Side-chain changes in a minibinder against PAI 2

The target is protease synthase and sporulation protein PAI 2.

Target sequence: MRQNPSFAMSDVGEIRRLIEQNPWVTIVSSTENGLVASHYAVLLDADRDDLTIVGHVGKPDDLVHGLGERELLVVVQGPHGYISPGWYGDVQSVPTWNFVSAHLSGVPELLTPEENLQVLERLVARFEGGLPQPRLMWEPPNDPEYVRRLERGTVGFRLTPTKVVAKRKLSQNKPDETVETVITELEAGESPYADPRLPAEMRRDLETRKAAR

Starting binder sequence: VNRSRFLQNLSQYHDNFMDLPEKDFDEVFALLGEDAGDPATRERILEVLRKHFSPEIIEEIAS

Predicted complex (target, then binder):
């Protein structure tokens, strides 16, 4: 039952955080041959404080999606998991799924090759930066001609969404003690049906709400 | 096969295109930029791909 307005997620900063932490997105288009979906990494646009994202697709997936001409749906899926009624104590309840997600829709603009190279470089730096031995795009053994060939095989895009639907369901409609119990059950790690990041997400939300009271 | 079906079939093999010789890579994407709705253009693309992909893959792309 979703009649609690706190399930809607409208804070731009929170949606930006969700995008940053869940960069592997699904993109969806409606075509004359039905719906198509693909999976790619995205970044927040470096020069903006809104929900504008940048990314790229591998050719010819740009043509499959009509990239730049058709509306694109971008699905950002954050932490999610099954919540057992047994964790609610001795009350009547039904099972549910907790989750955080955002849907960003609009018609993206295509990037120039030079803009696309900058996005590709940012993507590499973003993901290599979390590794013990980063290997950056322009560094050996890659020569510049190889890097330019990689760019030619892709199409970059920028999406400033014209429609955003974001939600979080983190048991925020339950008493704090109940939420603490659910978090503890998830932290125990015995459920096979939860993103391991879900309890931390729930704890962050709980502590924020407690501080605001 | 129509344009959309051909493009969807072709897109499933994107990662394999990065392994093509540079000349053939560039030719495939130049042809895609022309008129992928034209069956003759699609056949020219398939001719390039036949040099590198198995007949089973070519049949799948063409289907």
């Amino acid at each position: 039952m979703r009649q609690n307005p706190s399930f809607a997620m409208s804070d731009v900063g929170e949606i930006r955080r969700l995008i940053e932490q869940n960069p592997w997105v699904t993109i969806v288009s409606s075509t004359e041959n039905g719906l198509v979906a693909s999976h790619y990494a995205v970044l927040l646009d470096a020069d903006r404080d809104d929900l504008t994202i940048v990314g790229h697709v591998g050719k010819p997936d740009d043509l499959v999606h009509g990239l730049g001409e058709r509306e694109l749906l971008v699905v950002v899926q954050g932490p999610h998991g099954y919540i057992s009624p047994g964790w609610y104590g001795d009350v009547q309840s039904v099972p549910t799924w907790n989750f955080v997600s955002a849907h960003l829709s609009g018609v993206p603009e295509l990037l120039t090759p030079e803009e696309n190279l900058q996005v590709l470089e940012r993507l590499v730096a973003r993901f290599e930066g979390g590794l013990p031995q980063p290997r950056l795009m322009w560094e050996p053994p890659n020569d510049p001609e190889y890097v330019r060939r990689l760019e030619r095989g892709t199409v970059g895009f920028r999406l400033t969404p014209t429609k955003v639907v974001a939600k979080r369901k983190l048991s925020q409609n339950k008493p704090d003690e109940t939420v603490e119990t659910v978090i503890t059950e998830l932290e125990a790690g015995e459920s096979p049906y939860a993103d391991p990041r879900l309890p931390a997400e729930m704890r962050r939300d709980l502590e924020t709400r407690k501080a605001a009271r | 096969v129509n344009r959309s079906r051909f493009l969807q079939n072709l897109s499933q093999y994107h990662d394999n295109f990065m392994d093509l010789p540079e000349k053939d890579f560039d030719e495939v994407f130049a042809l895609l930029g022309e008129d992928a709705g034209d069956p003759a253009t699609r056949e020219r693309i398939l001719e390039v791909l036949r040099k590198h992909f198995s007949p089973e893959i070519i049949e799948e792309i063409a289907s």

All structures here are predicted, and every binding outcome is computed from them rather than measured.

The first variant carries Ser4→Ile, in the binder's first helix, and with this change the predicted interaction is reinforced. The serine hydrogen-bonds to the target's Glu32 and rests against its Asn33, whereas isoleucine gives up the hydrogen bond and lies against both loop residues. Nearby, binder Asn2 gains a hydrogen bond to target Asn33 and binder Arg3 a salt bridge to target Glu32, although binder Ser11 loses its hydrogen bond to target Asp61. The larger side chain may seat this end of the helix better against the loop. This variant becomes the parent, the design on which further changes are made and against which they are judged.

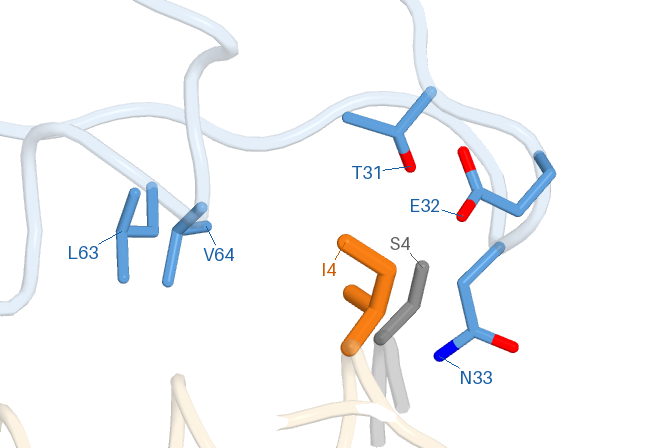
Ser4→Ile, with the old side chain in gray, the new one in orange, and target residues Thr31, Glu32, Asn33, Leu63 and Val64 in blue. The close-ups each come from a single predicted structure, whose polar contacts are dashed; the text goes by what most predictions agree on, which may be fewer bonds.

Asp19→Lys, at the far end of the first helix, renders the binder more potent in the prediction. Both side chains only graze the target's Arg149, so direct contact does not explain the gain. Elsewhere, binder Glu22 gains a salt bridge to that arginine, while binder Phe25 loses contact with target Gly153. Removing the aspartate may leave the arginine freer to pair with the glutamate. Lys19 is carried forward.

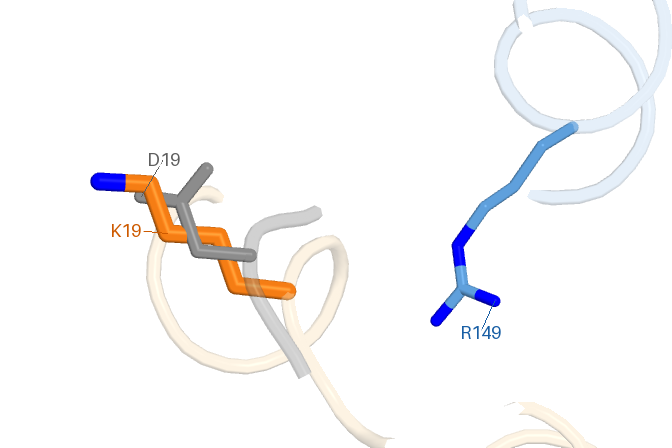
Asp19→Lys beside the target's Arg149.

For Arg3→Pro, the computed verdict is an impaired binder. In the parent, Arg3 sits near the target's Arg70, and proline removes this pairing of like charges without making any lasting contact of its own. Proline also restricts the backbone and cannot form the salt bridge to target Glu32 seen earlier, either of which might outweigh the relief from repulsion. The parent keeps Arg3.

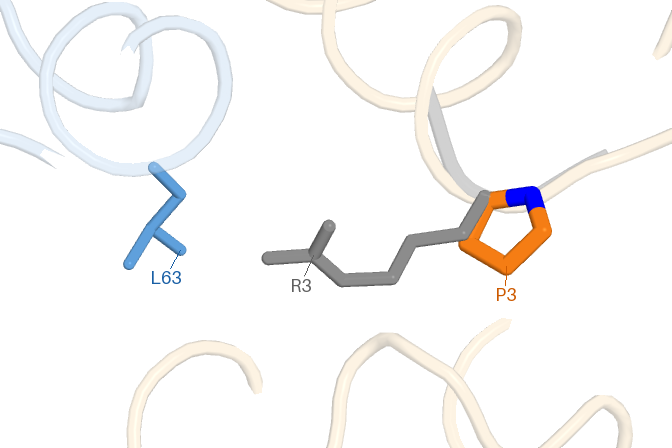
Arg3→Pro with the target's Leu63.

The Met18→Tyr mutant is expected to bind about as avidly as the parent. Like methionine, tyrosine at this first-helix position lies against the target's Arg149, Leu150 and Gly153 and hydrogen-bonds to that arginine through its backbone. It adds a hydrogen bond to the backbone of target Leu150, but the salt bridge from binder Glu22 to target Arg149 disappears. The gain and the loss may cancel, and Met18 stays.

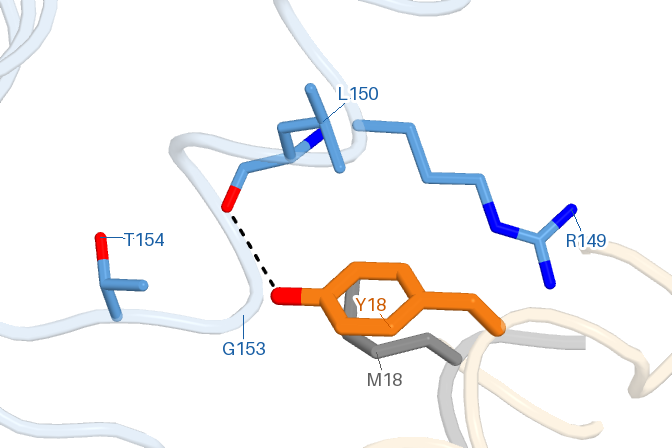
Met18→Tyr with target residues Arg149, Leu150, Gly153 and Thr154.

As modelled, the Arg3→Tyr variant engages the target less strongly than the parent does. The positive charge near target Arg70 is gone, and the ring only brushes target Leu63. Since both tyrosine and proline fall short at the start of this helix, loss of the arginine itself is a likelier common cause than proline's backbone constraint. The change is dropped.

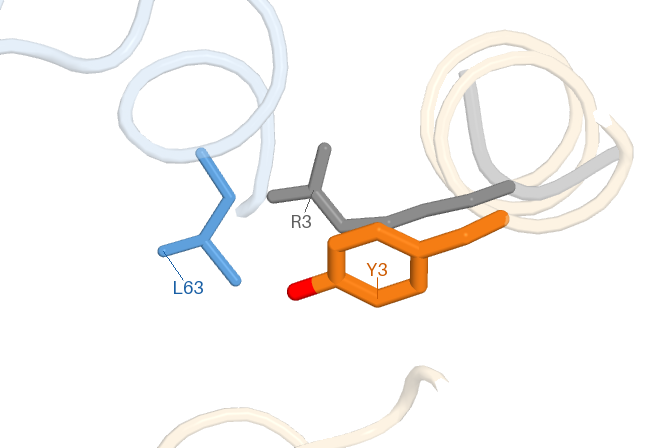
Arg3→Tyr with the target's Leu63.

With Leu7→Val, the predicted interaction is severely undermined. The parent's Leu7 extends from the first helix onto the target's Pro60 and Leu63, a nonpolar patch well suited to leucine. The variant cannot be placed reliably on the target, so there are no new contacts to read. Valine is shorter, branches closer to the backbone and is less favorable in a helix, all of which could spoil the fit. Leu7 is retained.

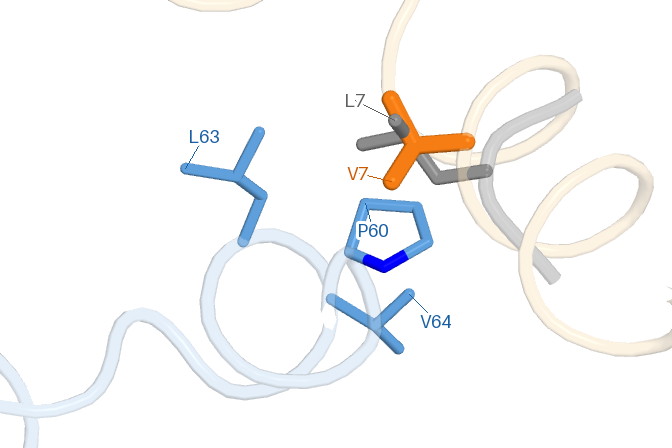
Leu7→Val with target residues Pro60, Leu63 and Val64.

Asn2→Asp/Leu7→Tyr leaves the binder with lower predicted potency. In the binder's opening loop, Asp2 hydrogen-bonds to target Asn33, which the parent's asparagine only skims. Binder Tyr7 keeps the contact with target Leu63 but loses the one with Pro60. A bulky, flat ring may fit this patch poorly, though the effects of the two changes cannot be separated. Neither is kept.

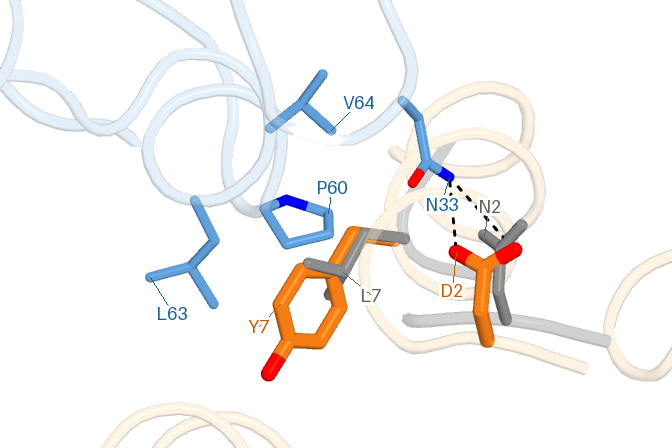
Asn2→Asp/Leu7→Tyr with target residues Asn33, Pro60, Leu63 and Val64.

Next is His14→Lys, and the predicted verdict is an impaired binder. From the first helix, histidine lies against the target's Gly58 and Gly153 and hydrogen-bonds to the backbone of its Lys59. Lysine holds no stable contact, and a new one between binder Leu7 and target Val64 does not make up the difference. Glycines leave backbone exposed, which probably suits a flat ring better than a flexible, charged chain. The parent keeps His14.

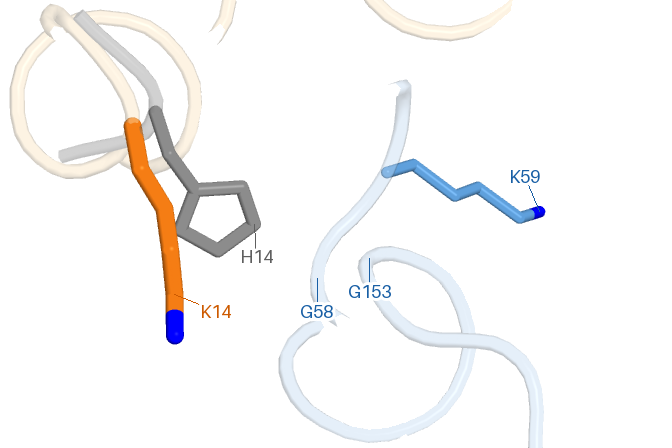
His14→Lys with target residues Gly58, Lys59 and Gly153.

The Leu7→Ile/Leu32→Lys mutant is expected to bind far less avidly than the parent. Binder Ile7 still meets the target's Pro60 and Leu63 and also reaches its Val64. In the binder's second helix, Leu32 covers target Pro60, whereas the lysine only grazes target Leu63. Binder Met18 also stops resting against target Arg149. Placing a charge beside the nonpolar patch is a plausible cause, but isoleucine's different branching may contribute despite its contacts. Both changes are discarded.

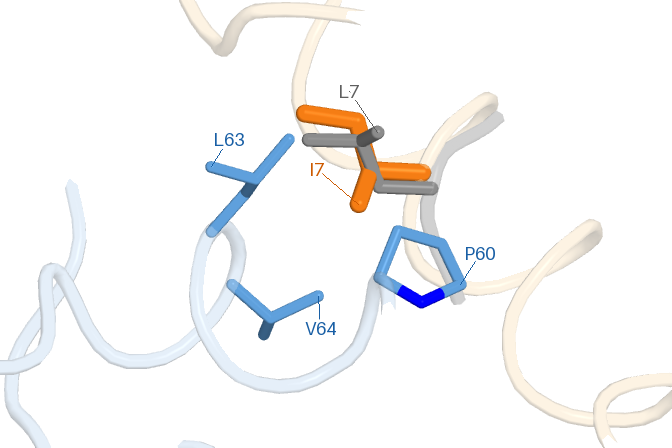
Leu7→Ile with target residues Pro60, Leu63 and Val64.

The Phe29→Leu variant is predicted to engage the target more strongly than the parent does. Either residue leans from the second helix against the target's Lys59, so the contacts do not explain the improvement. Leucine may fit the available space or support the helix better. Leu29 joins Ile4 and Lys19 in the new parent.

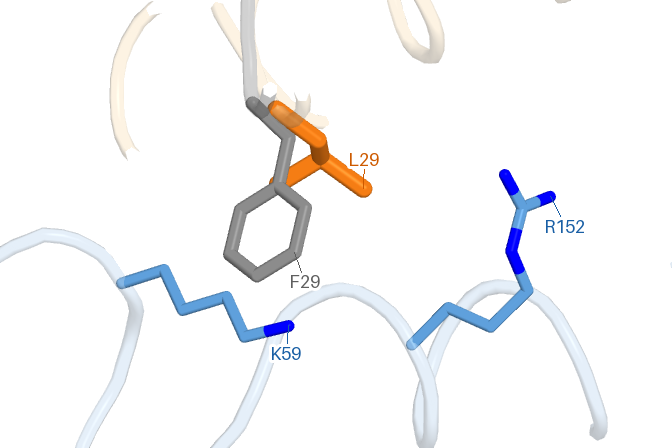
Phe29→Leu with the target's Lys59 and Arg152.

After Phe17→Ile, the computed interaction is essentially undisturbed. This first-helix residue has only glancing contacts, with target Lys59 as phenylalanine and with target Pro60 and Arg149 as isoleucine. Binder Leu29 gains contact with target Arg152, and binder Arg3 is no longer close to target Arg70, with no evident net benefit. The position seems peripheral to the interface, and Phe17 stays.

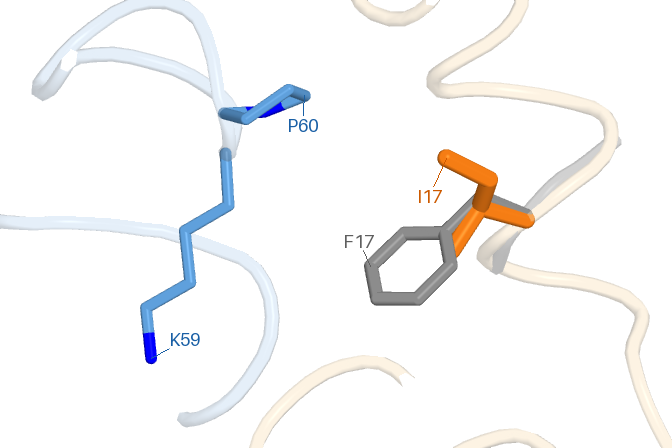
Phe17→Ile with the target's Lys59 and Pro60.

Leu7→Met/Leu10→Lys renders the binder far less potent in the prediction. In the parent, both first-helix leucines press against target Pro60, and binder Leu7 also meets target Leu63. No dependable bound arrangement emerges for the variant. A more flexible side chain and a new charge could together disrupt the nonpolar cover over the proline, but neither can be blamed alone. The parent is unchanged.

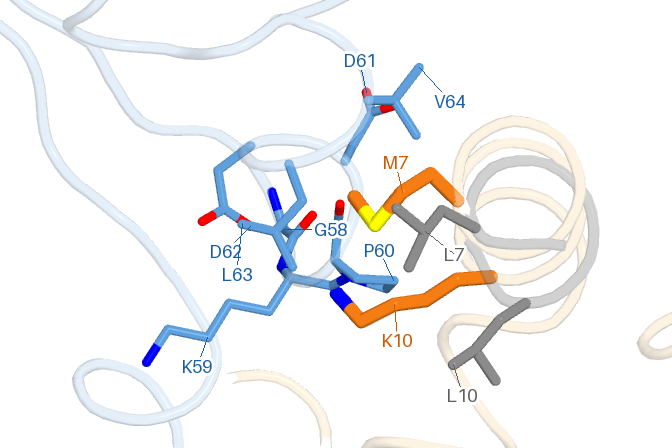
Leu7→Met/Leu10→Lys laid onto the earlier design's pose, with target residues Gly58 through Val64.

For Leu10→Met, the modelled verdict is an equivalent binder. Methionine keeps leucine's contact with target Pro60, and binder His14 picks up contact with target Gly153. This tolerance suggests that a nonpolar side chain of similar size is enough at binder position 10. With no clear gain, Leu10 remains.

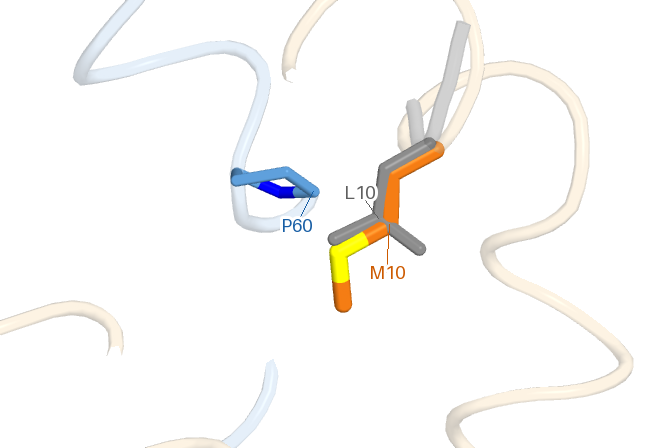
Leu10→Met with the target's Pro60.

The Ser11→Thr/Ala36→Met mutant is expected to bind more avidly than the parent. In the first helix, Ser11 rests against the target's Pro60 and Asp61, while threonine sits against that aspartate and hydrogen-bonds to its backbone. In a binder loop, Ala36 has no persistent contact, and methionine just reaches target Leu63. The hydrogen bond is an appealing explanation, since threonine's methyl group can help orient its hydroxyl, but neither change is tested alone. Both are carried forward.

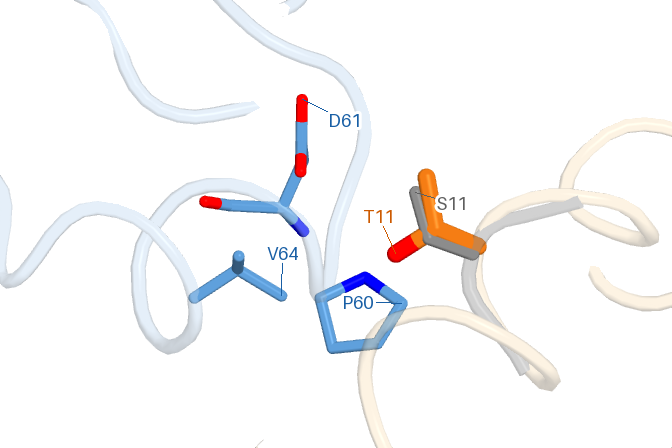
Ser11→Thr with target residues Pro60, Asp61 and Val64.

As modelled, the His14→Phe variant engages the target about as strongly as the parent does. Phenylalanine keeps the contacts with target Gly58 and Gly153 but loses the hydrogen bond to the backbone of target Lys59. Taken with the poorer result for lysine, this suggests that a flat ring against the glycines matters more than the hydrogen bond. His14 is retained.

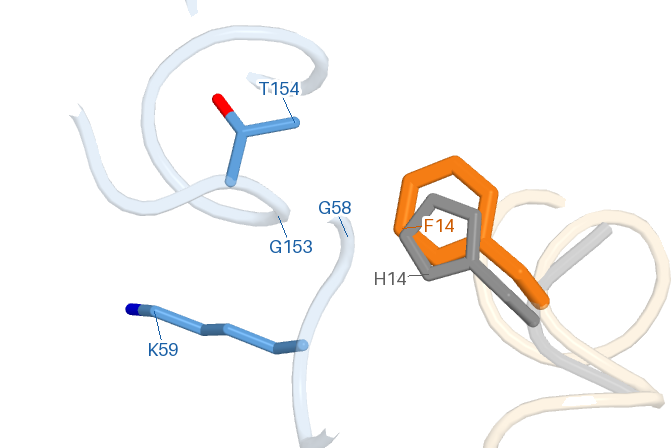
His14→Phe with target residues Gly58, Lys59, Gly153 and Thr154.

With Glu22→Asp, in the second helix, the predicted interaction is largely undisturbed. Glutamate forms salt bridges with the target's Arg149 and Arg152, while the shorter aspartate pairs only with the former. A negative charge near these arginines may count for more than the exact pairing. The parent keeps Glu22.

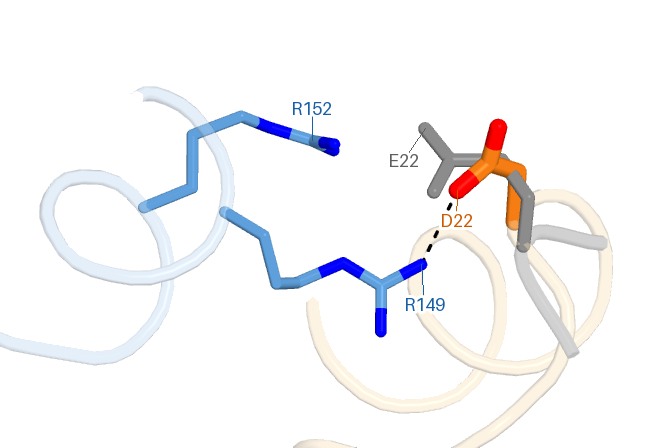
Glu22→Asp with the target's Arg149 and Arg152.

Gln8→His/Glu22→Arg lowers the binder's predicted potency. In the first helix, Gln8 lies against target Val64, which histidine scarcely reaches. Binder Arg22 forms a salt bridge with target Glu145 in place of the glutamate's bridges to target Arg149 and Arg152. Reversing the charge beside those arginines may cost more than the new pair returns, although the looser contact at binder position 8 could also contribute. Neither change is kept.

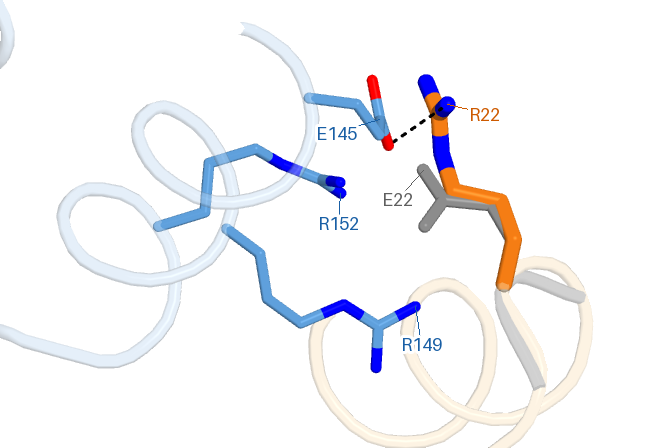
Glu22→Arg with target residues Glu145, Arg149 and Arg152.

The best design overall carries Ser4→Ile/Ser11→Thr/Asp19→Lys/Phe29→Leu/Ala36→Met. Its predicted binding is far better than that of the starting design, and its interface is modelled with confidence.

Final binder sequence: VNRIRFLQNLTQYHDNFMKLPEKDFDEVLALLGEDMGDPATRERILEVLRKHFSPEIIEEIAS

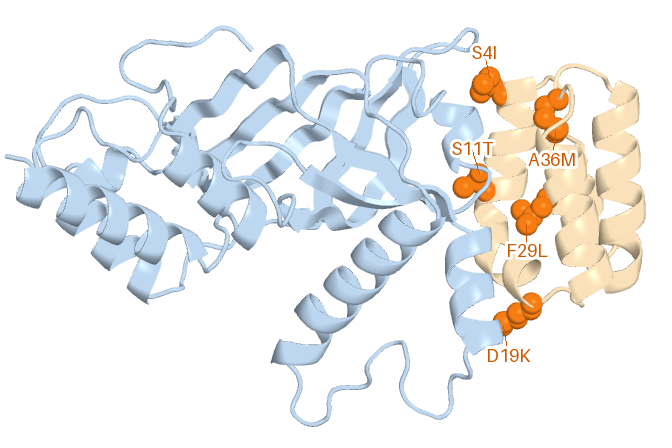
The whole final complex, with the target in pale blue, the binder in pale orange and the side chains that differ from the start as orange spheres.

The predictions favor, above all, nonpolar cover over the target's Pro60 and Leu63, supplied by binder Leu7, Leu10 and Leu32. Leucine is the best residue tried at position 7, while position 10 also accepts methionine. Beside this patch, they favor a flat ring at binder position 14, either histidine or phenylalanine, against target Gly58 and Gly153. Binder Thr11, which bonds to the backbone of target Asp61, is favored in combination with binder Met36.

At one end of the interface, the predictions favor binder Ile4 against the target loop from Thr31 to Asn33, with binder Arg3 available to pair with target Glu32. At the other, target Arg149 and Arg152 are met by acidic side chains: glutamate or aspartate at binder position 22, along with binder Asp26, which is never varied. Methionine or tyrosine serves at binder position 18. Lysine is preferred to aspartate at binder position 19, and leucine to phenylalanine at 29, for reasons their direct contacts leave open.

The binder changes to avoid, on these predictions, are valine at position 7, lysine at 14, and proline or tyrosine at 3. Other replacements of Leu7, lysine at 10 or 32, and arginine at 22 also look unfavorable, though that evidence comes only from paired changes.